The site on this DUF814 domain-containing protein, from a Lentisphaerota bacterium, poses a problem of mixed chemistry. Nonpolar side chains lie among acidic and basic ones, beside exposed backbone that needs well-placed hydrogen-bond partners. A binder, here a nanobody, has to cover the oily patches without stranding polar groups.

Target sequence: MKPNPITVTFWKYDLGDGWEAWAGKTEVDNDLVSFRLAHPEDFWFHINGLPGSHVILKFTGDTEDKPEPTRQLKDAAAIAAYHSKARNAGNVAVTCTKAKFVSKPKGAKPGSVQVRQTNNLKAKPAIPKPPTDAKIILEYD

Starting nanobody: EVQLVESGGGLVQAGESLRLSCAASGSLSSDARMGWYRQPPGKQREGVAAINGDGIRMYAESVKGRFAISKANAKNTVYLQMNSLRPEDTAVYYCKVRTGSDPYWGQGTQVTVSS

Modelled complex:
């Protein structure tokens, strides 16, 4: 018997130069963004030490013109801080890694993960422009 | 390096069907994601459907139930069956393959749906 389709909902930010940030809306959406929608080489962000969205930074542009995502990394960190309990804070620490280094311990609650190979970025909570609401439907074999 | 060859676009009437195919050459990792984006006239490129290495299929809400993605592993080919086409499906459709850190794109194929 096939599982029912699952809808993943997230905020989508066009950060320019072919880069997009995707932020999960709920704890279940966060797991799905991190473990179903993310490609292993996508960047992954989460506010350090507080509840918040999982944010991935994804390149969707042409390979020939792939710029280094220096500004976009800072924007994604600010988005992660914005979609967190630290929304109204000054500069906060945001964890950054690759999606492949994010794992789900057996039995962990929705939204809870382990991370490796991390780097901390300082960011003030902010969004660079209004996001769009996005939905992706997952269908299992 | 991966090269992509798309086919199957064309001009059809609303309600009709088209099937797109995209053959990938070169080495693909076992976790490669293959799929389709489209660019409607005057709009930004948007995701349509994708299939992961583990077989999970992903669809934009606007095409779920009308479009079906599938792949032939032995041929490194992904297909997009587009049923019940609407004028708003008019776009250049791009095959996309992600294997490793960078995406690879096809040249695009025009799909035009007349009312």
């Amino acid at each position: 018997m096939k599982p029912n389709p699952i809808t993943v909902t997230f905020w989508k930010y066009d950060l320019g130069d072919g880069w997009e940030a995707w932020a999960g809306k709920t704890e279940v959406d966060n797991d799905l963004v991190s473990f179903r929608l993310a490609h292993p080489e996508d960047f992954w962000f989460h506010i350090n030490g507080l509840p918040g969205s999982h944010v991935i930074l994804k390149f969707t542009g042409d390979t020939e013109d792939k710029p280094e995502p220096t500004r976009q990394l800072k924007d994604a960190a600010a988005i992660a801080a914005y979609h967190s309990k630290a929304r109204n804070a000054g500069n906060v620490a945001v964890t950054c890694t690759k999606a492949k280094f994010v794992s789900k311990p057996k039995g962990a609650k929705p939204g809870s993960v382990q991370v490796r190979q991390t780097n901390n970025l300082k960011a003030k909570p902010a969004i660079p422009k209004p996001p769009t609401d996005a939905k992706i439907i997952l269908e299992y074999d | 390096e991966v090269q992509l060859v798309e086919s199957g676009g064309g001009l059809v009437q609303a309600g009709e069907s088209l099937r797109l195919s995209c053959a990938a050459s070169g080495s693909l990792s076992s976790d490669a994601r293959m799929g389709w984006y489209r660019q409607p006239p005057g709009k930004q490129r948007e995701g349509v459907a994708a299939i992961n290495g583990d077989g999970i299929r992903m669809y934009a809400e606007s095409v779920k139930g009308r479009f079906a993605i599938s792949k032939a592993n032995a041929k490194n080919t992904v297909y997009l069956q587009m049923n019940s086409l609407r004028p708003e499906d008019t776009a250049v459709y791009y095959c996309k393959v992600r294997t490793g850190s960078d995406p690879y794109w096809g040249q695009g194929t025009q799909v035009t749906v007349s009312s």

Residues are numbered sequentially along each chain, not by an antibody scheme. All structures and outcomes are computed rather than measured, and real binding may differ. Each variant is made from, and compared with, the best design so far, called the working design.

At the outset, the nanobody's CDR2 pairs with the target strand running from Lys135 to Glu139. CDR1 meets the target's helical Arg36 and Leu37, while CDR3 reaches its His39, Phe59 and nearby loop residues.

If Arg33Trp is made, binding is likely to be far poorer. In CDR1, Arg33 hydrogen-bonds to the backbone of target Arg36 and Leu37, despite the like charge of target Lys58 nearby. Tryptophan removes that charge, but the variant cannot be placed reliably, suggesting that the hydrogen bonds matter more.

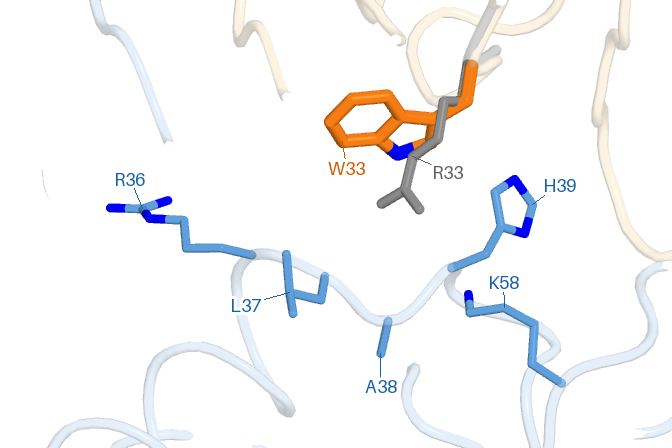
Arg33Trp overlaid on the earlier pose near target Arg36, Leu37 and Lys58, with the old side chain gray, the new one orange and target residues blue. Dashes in these pictures mark polar contacts in a single prediction; the text goes by what most predictions agree on, which may be fewer bonds.

Under Arg33Tyr, predicted affinity goes down sharply, and no dependable pose emerges. A single hydroxyl on a rigid ring probably cannot replace arginine's flexible reach and multiple hydrogen-bond donors.

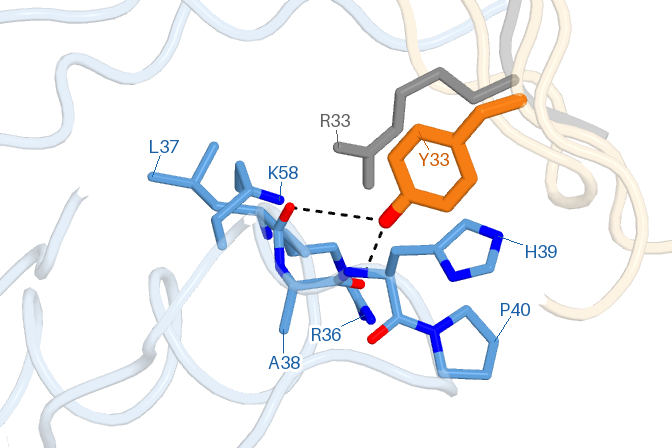
Arg33Tyr beside target Arg36, Leu37 and His39.

Swapped into the working design, Arg33Trp+Pro103Ile is expected to impair binding severely. CDR3's Pro103 normally rests against target Phe59 and makes a backbone hydrogen bond to Thr63. The variant's placement is uncertain, and since Arg33Trp is so damaging alone, we learn little about isoleucine.

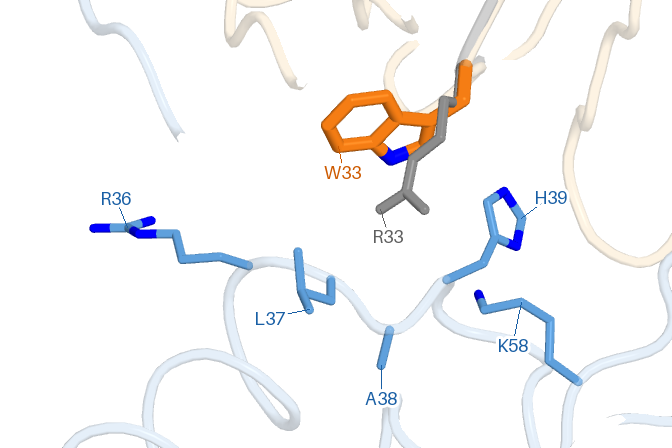
Arg33Trp from the paired variant, overlaid on the earlier pose near target Arg36 and Leu37.

Ile56Phe appears to have little effect on predicted binding. Both side chains at this CDR2 position lie against target Arg36, Leu138 and Tyr140. The patch seems to accept either nonpolar shape without rewarding extra size, so Ile56 stays.

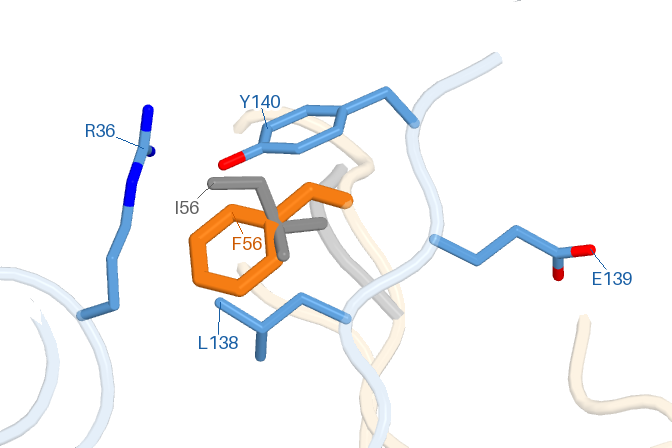
Ile56Phe among target Arg36, Leu138 and Tyr140.

Our model estimates that Arg98Lys+Pro103Ala diminishes binding. In CDR3, Arg98 touches and hydrogen-bonds to target His39 and forms a salt bridge with Asp42. Lysine offers fewer hydrogen-bonding options, and alanine less surface for target Phe59, but with no trustworthy pose and two changes, neither can be singled out.

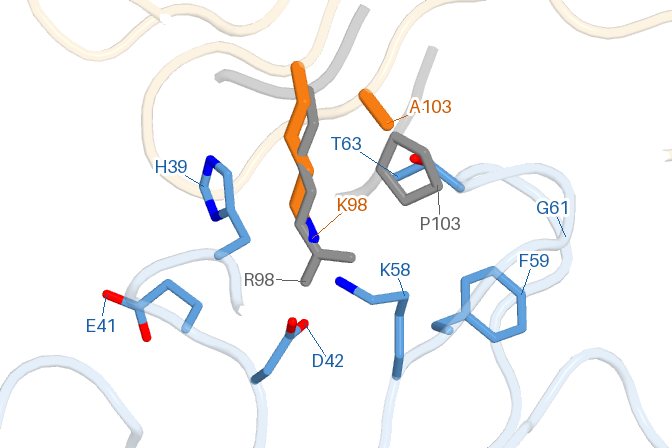
Arg98Lys+Pro103Ala near target His39, Asp42 and Phe59.

Binding-wise, the Gly55Ala+Lys96Arg variant is predicted to be impaired. CDR2's Gly55 only grazes target Glu139 and Asp141, and CDR3's Lys96 only grazes Phe59 and Thr60. The variant has no reliable pose, and such faint contacts do not explain the loss.

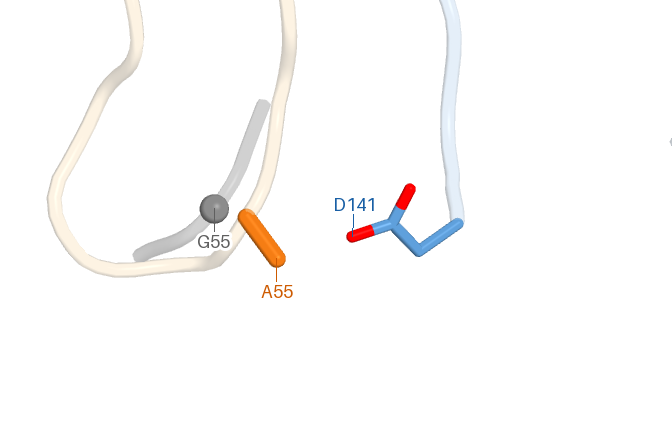
Gly55Ala beside target Asp141.

If Arg57Met is made, binding is likely to be poorer. Arg57 in CDR2 pairs backbone to backbone with target Glu139 and forms salt bridges with Glu139 and Asp141, though it also sits near Lys2. Neutral methionine leaves the pose in doubt, plausibly because the acidic pair loses its partner.

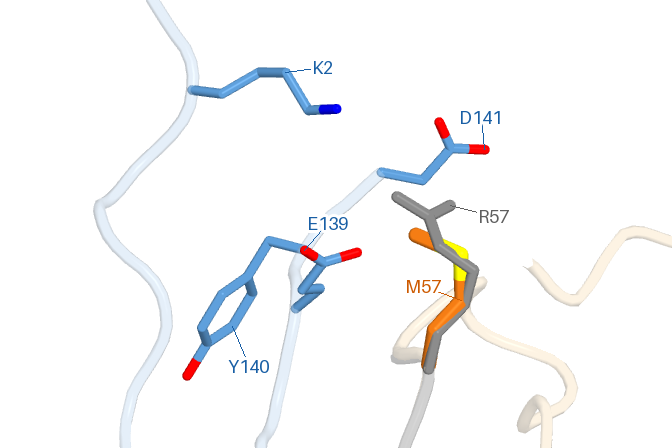
Arg57Met near target Lys2, Glu139 and Asp141.

Under Arg98His, predicted affinity goes up. Histidine still touches and hydrogen-bonds to target His39, while the salt bridge to Asp42 disappears. A compact ring may fit here better than a long charged chain, although the contacts alone do not explain the gain. His98 joins the working design.

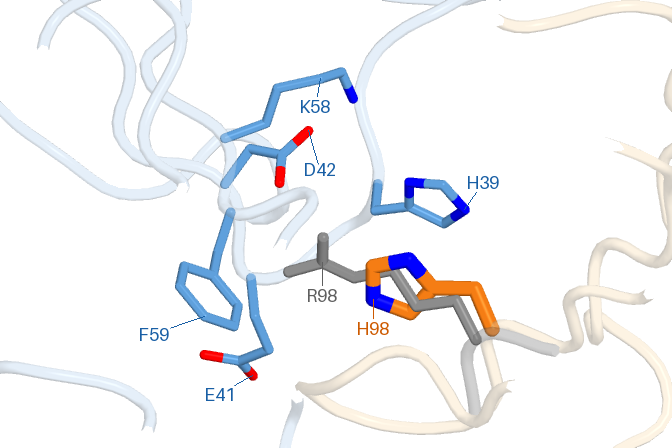
Arg98His near target His39 and Asp42.

Swapped into this updated design, Arg33Trp is expected to impair binding greatly. Arg33 here rests against target Leu37 and His39 as well as making its backbone hydrogen bonds. With tryptophan, the model again finds no convincing arrangement.

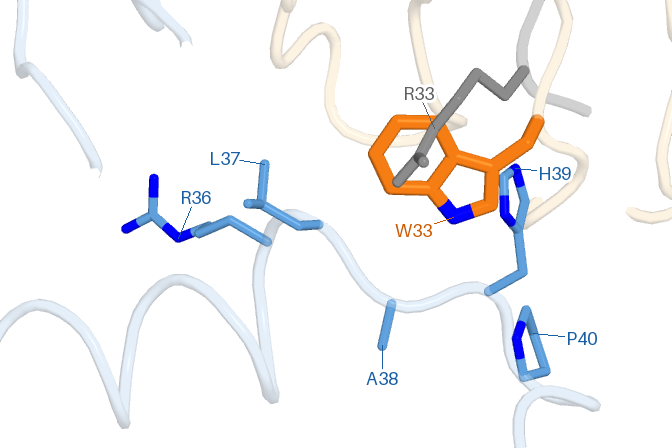
Arg33Trp near target Arg36, Leu37, His39 and Pro40.

Pro103Ile appears to improve binding in the model. Isoleucine keeps the contact with target Phe59 but gives up the backbone hydrogen bond to Thr63, and the nanobody's Asp102 loses its salt bridge to target Lys66. Meanwhile, nanobody Asp31 settles against target Pro40, and Trp105 against Asp62. A branched hydrocarbon may suit the aromatic ring and let the loop reseat. Ile103 is carried forward.

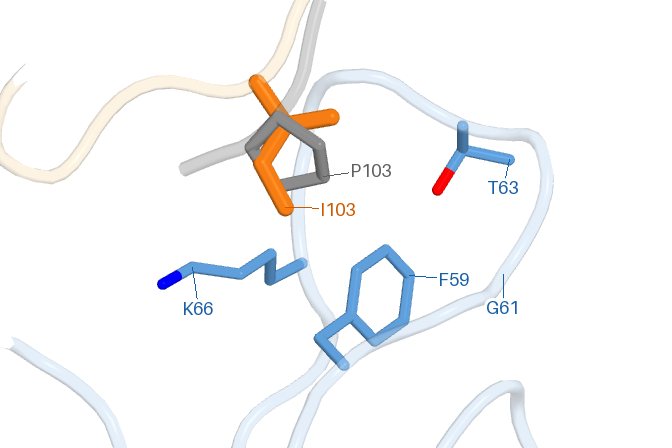
Pro103Ile near target Phe59, Thr63 and Lys66.

Our model estimates that Arg33Asn+Arg57Gln greatly diminishes binding, leaving the pose unresolved. Arg33 now bonds to the backbone of target Arg36, Leu37 and Ala38, while Arg57 bridges Glu139 and Asp141. Shorter, neutral amides probably cannot do these jobs, though each mutation's share is unknown.

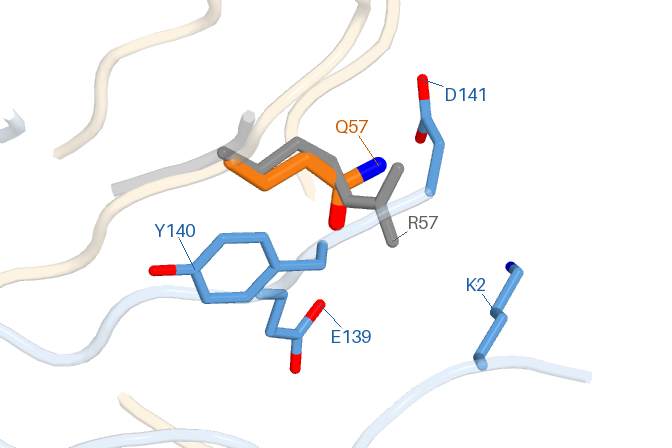
Arg57Gln overlaid on the earlier pose near target Glu139 and Asp141.

Binding-wise, Arg33Trp on its own is predicted to leave the working design badly impaired. No credible pose appears, so the revised CDR3 does not seem to compensate for removing arginine's bonds to the target backbone.

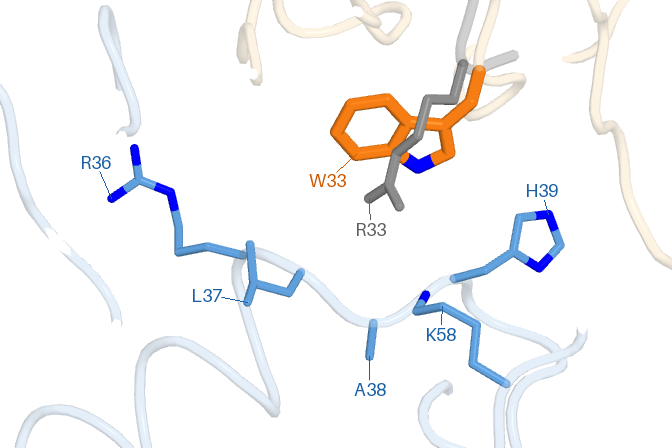
Arg33Trp beside target Arg36, Leu37 and Ala38.

If Tyr104Asp is made, binding is likely to be much poorer. CDR3's Tyr104 merely brushes target Glu64. Aspartate makes no consistent target contact, and nanobody Asp31 loses touch with target Pro40. The direct contacts hardly account for so large an effect; perhaps the tyrosine supports the loop's shape.

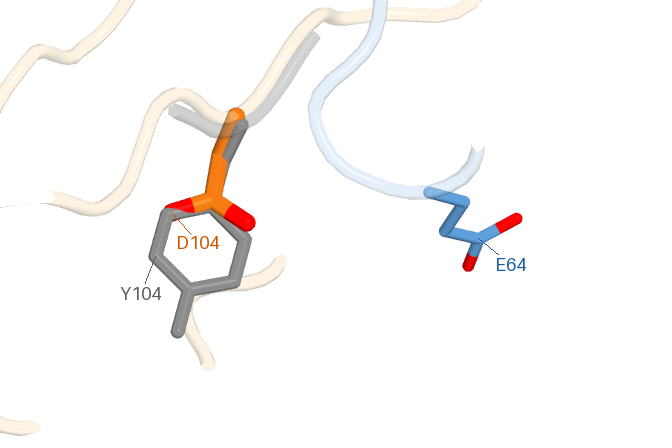
Tyr104Asp near target Glu64.

Under Met58Leu+Lys96Arg, predicted affinity goes up. In CDR2, leucine retains methionine's contacts with target Ile136 and Leu138 and adds Leu37, suggesting a good fit between branched nonpolar groups. Arg96 turns a glancing contact into a hydrogen bond with the backbone of target Phe59. Neither mutation is tested alone, so the credit belongs to the pair, and both are kept.

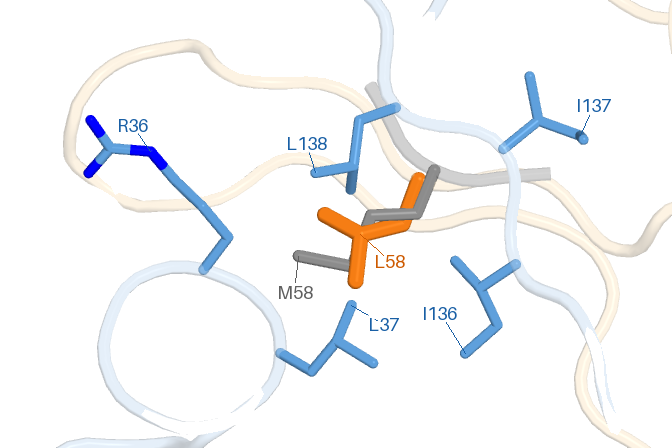
Met58Leu among target Leu37, Ile136 and Leu138.

Swapped into the resulting design, Arg33Trp is expected to impair binding heavily. This time a pose shows the ring just skimming target Arg36 and His39, without arginine's hydrogen bonds. Nanobody Asn52 and Ile56 also lose their contacts with target Arg36, and Arg57 its salt bridge to Glu139. Arg33 may therefore help position CDR2 as well.

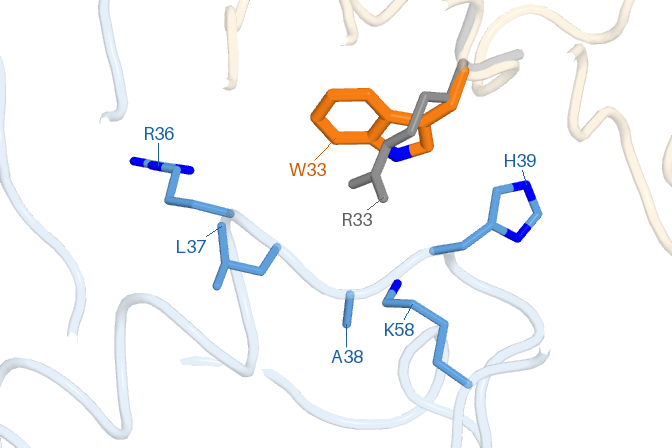
Arg33Trp near target Arg36, Ala38 and His39.

Leu58Phe+Tyr104Lys appears to impair predicted binding severely. Phenylalanine adds target Arg36 to leucine's contacts, while lysine, like tyrosine, only brushes target Glu64. Nanobody Arg45 gains a salt bridge to target Asp62, but Asp31 leaves target Pro40 and Asn52 loses its hydrogen bond to the target's Arg36 backbone. Either mutation could be responsible.

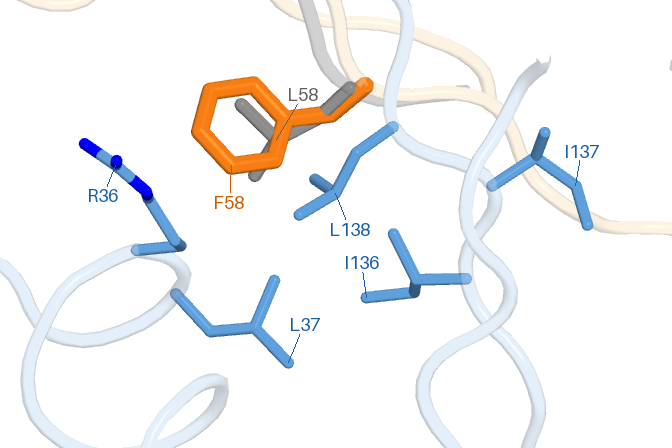
Leu58Phe from the paired variant, near target Arg36, Leu37, Ile136 and Leu138.

Our model estimates that Asp31Asn diminishes binding substantially. CDR1's Asp31 rests on target Pro40, whereas asparagine makes only fleeting contact with His39 and Pro40. Nanobody Trp105 gains packing and a hydrogen bond at target Gly61, without rescuing the variant. The two side chains are similar in size, so charge may matter, but the contacts do not show how.

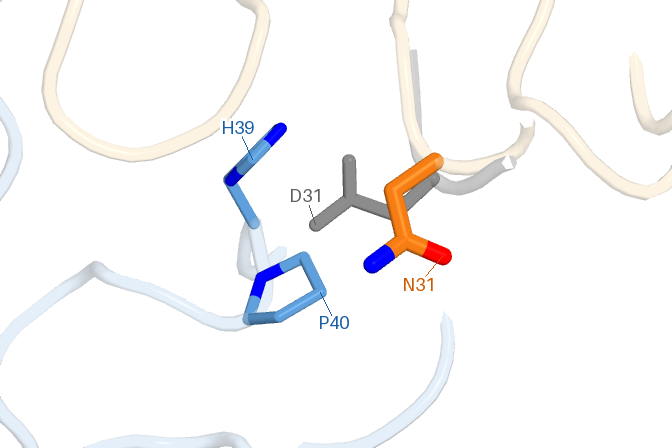
Asp31Asn beside target His39 and Pro40.

Binding-wise, the Leu58Phe variant is predicted to be far weaker, and it cannot be positioned with confidence. This mutation is thus harmful even without Tyr104Lys. The space among target Leu37, Ile136 and Leu138 accepts methionine or leucine, but seems a poor fit for a broad, rigid ring.

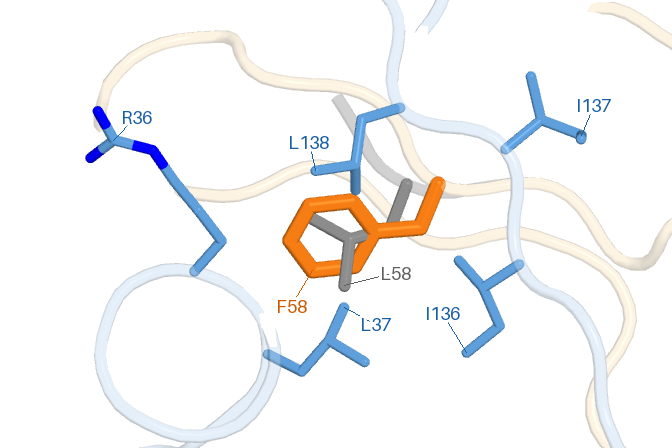
Leu58Phe among target Leu37, Ile136 and Leu138.

The best design overall carries Met58Leu+Lys96Arg+Arg98His+Pro103Ile. It is predicted to bind far better than the starting nanobody, and its interface is modelled with confidence.

Final nanobody: EVQLVESGGGLVQAGESLRLSCAASGSLSSDARMGWYRQPPGKQREGVAAINGDGIRLYAESVKGRFAISKANAKNTVYLQMNSLRPEDTAVYYCRVHTGSDIYWGQGTQVTVSS

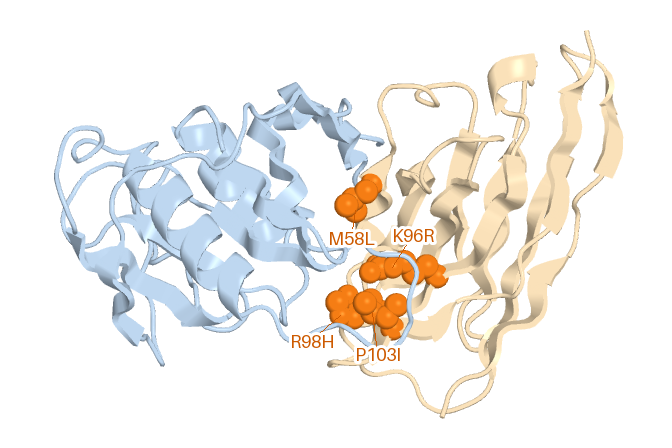
The final complex, with the target pale blue, the nanobody pale orange and side chains that differ from the start as orange spheres.

For this target, the predictions favor an arginine at nanobody position 33, hydrogen-bonding to the backbone of target Arg36, Leu37 and Ala38, and another at 57, facing target Glu139 and Asp141. Nanobody Arg57 and Tyr59 also pair with the target strand through their backbones. Nonpolar contacts are best served by isoleucine or phenylalanine at 56, isoleucine at 103 against target Phe59, and leucine at 58, the latter supported only together with arginine at 96. Histidine is preferred at 98, beside target His39.

The predictions also favor retaining nanobody Asp31 and Tyr104, modest as their contacts look. They argue against aromatic rings at 33, phenylalanine at 58, neutral replacements for Arg57, asparagine at 31 and aspartate at 104. Fit seems to count for more than the number of interactions, since a variant can give up a salt bridge and still be predicted to bind better.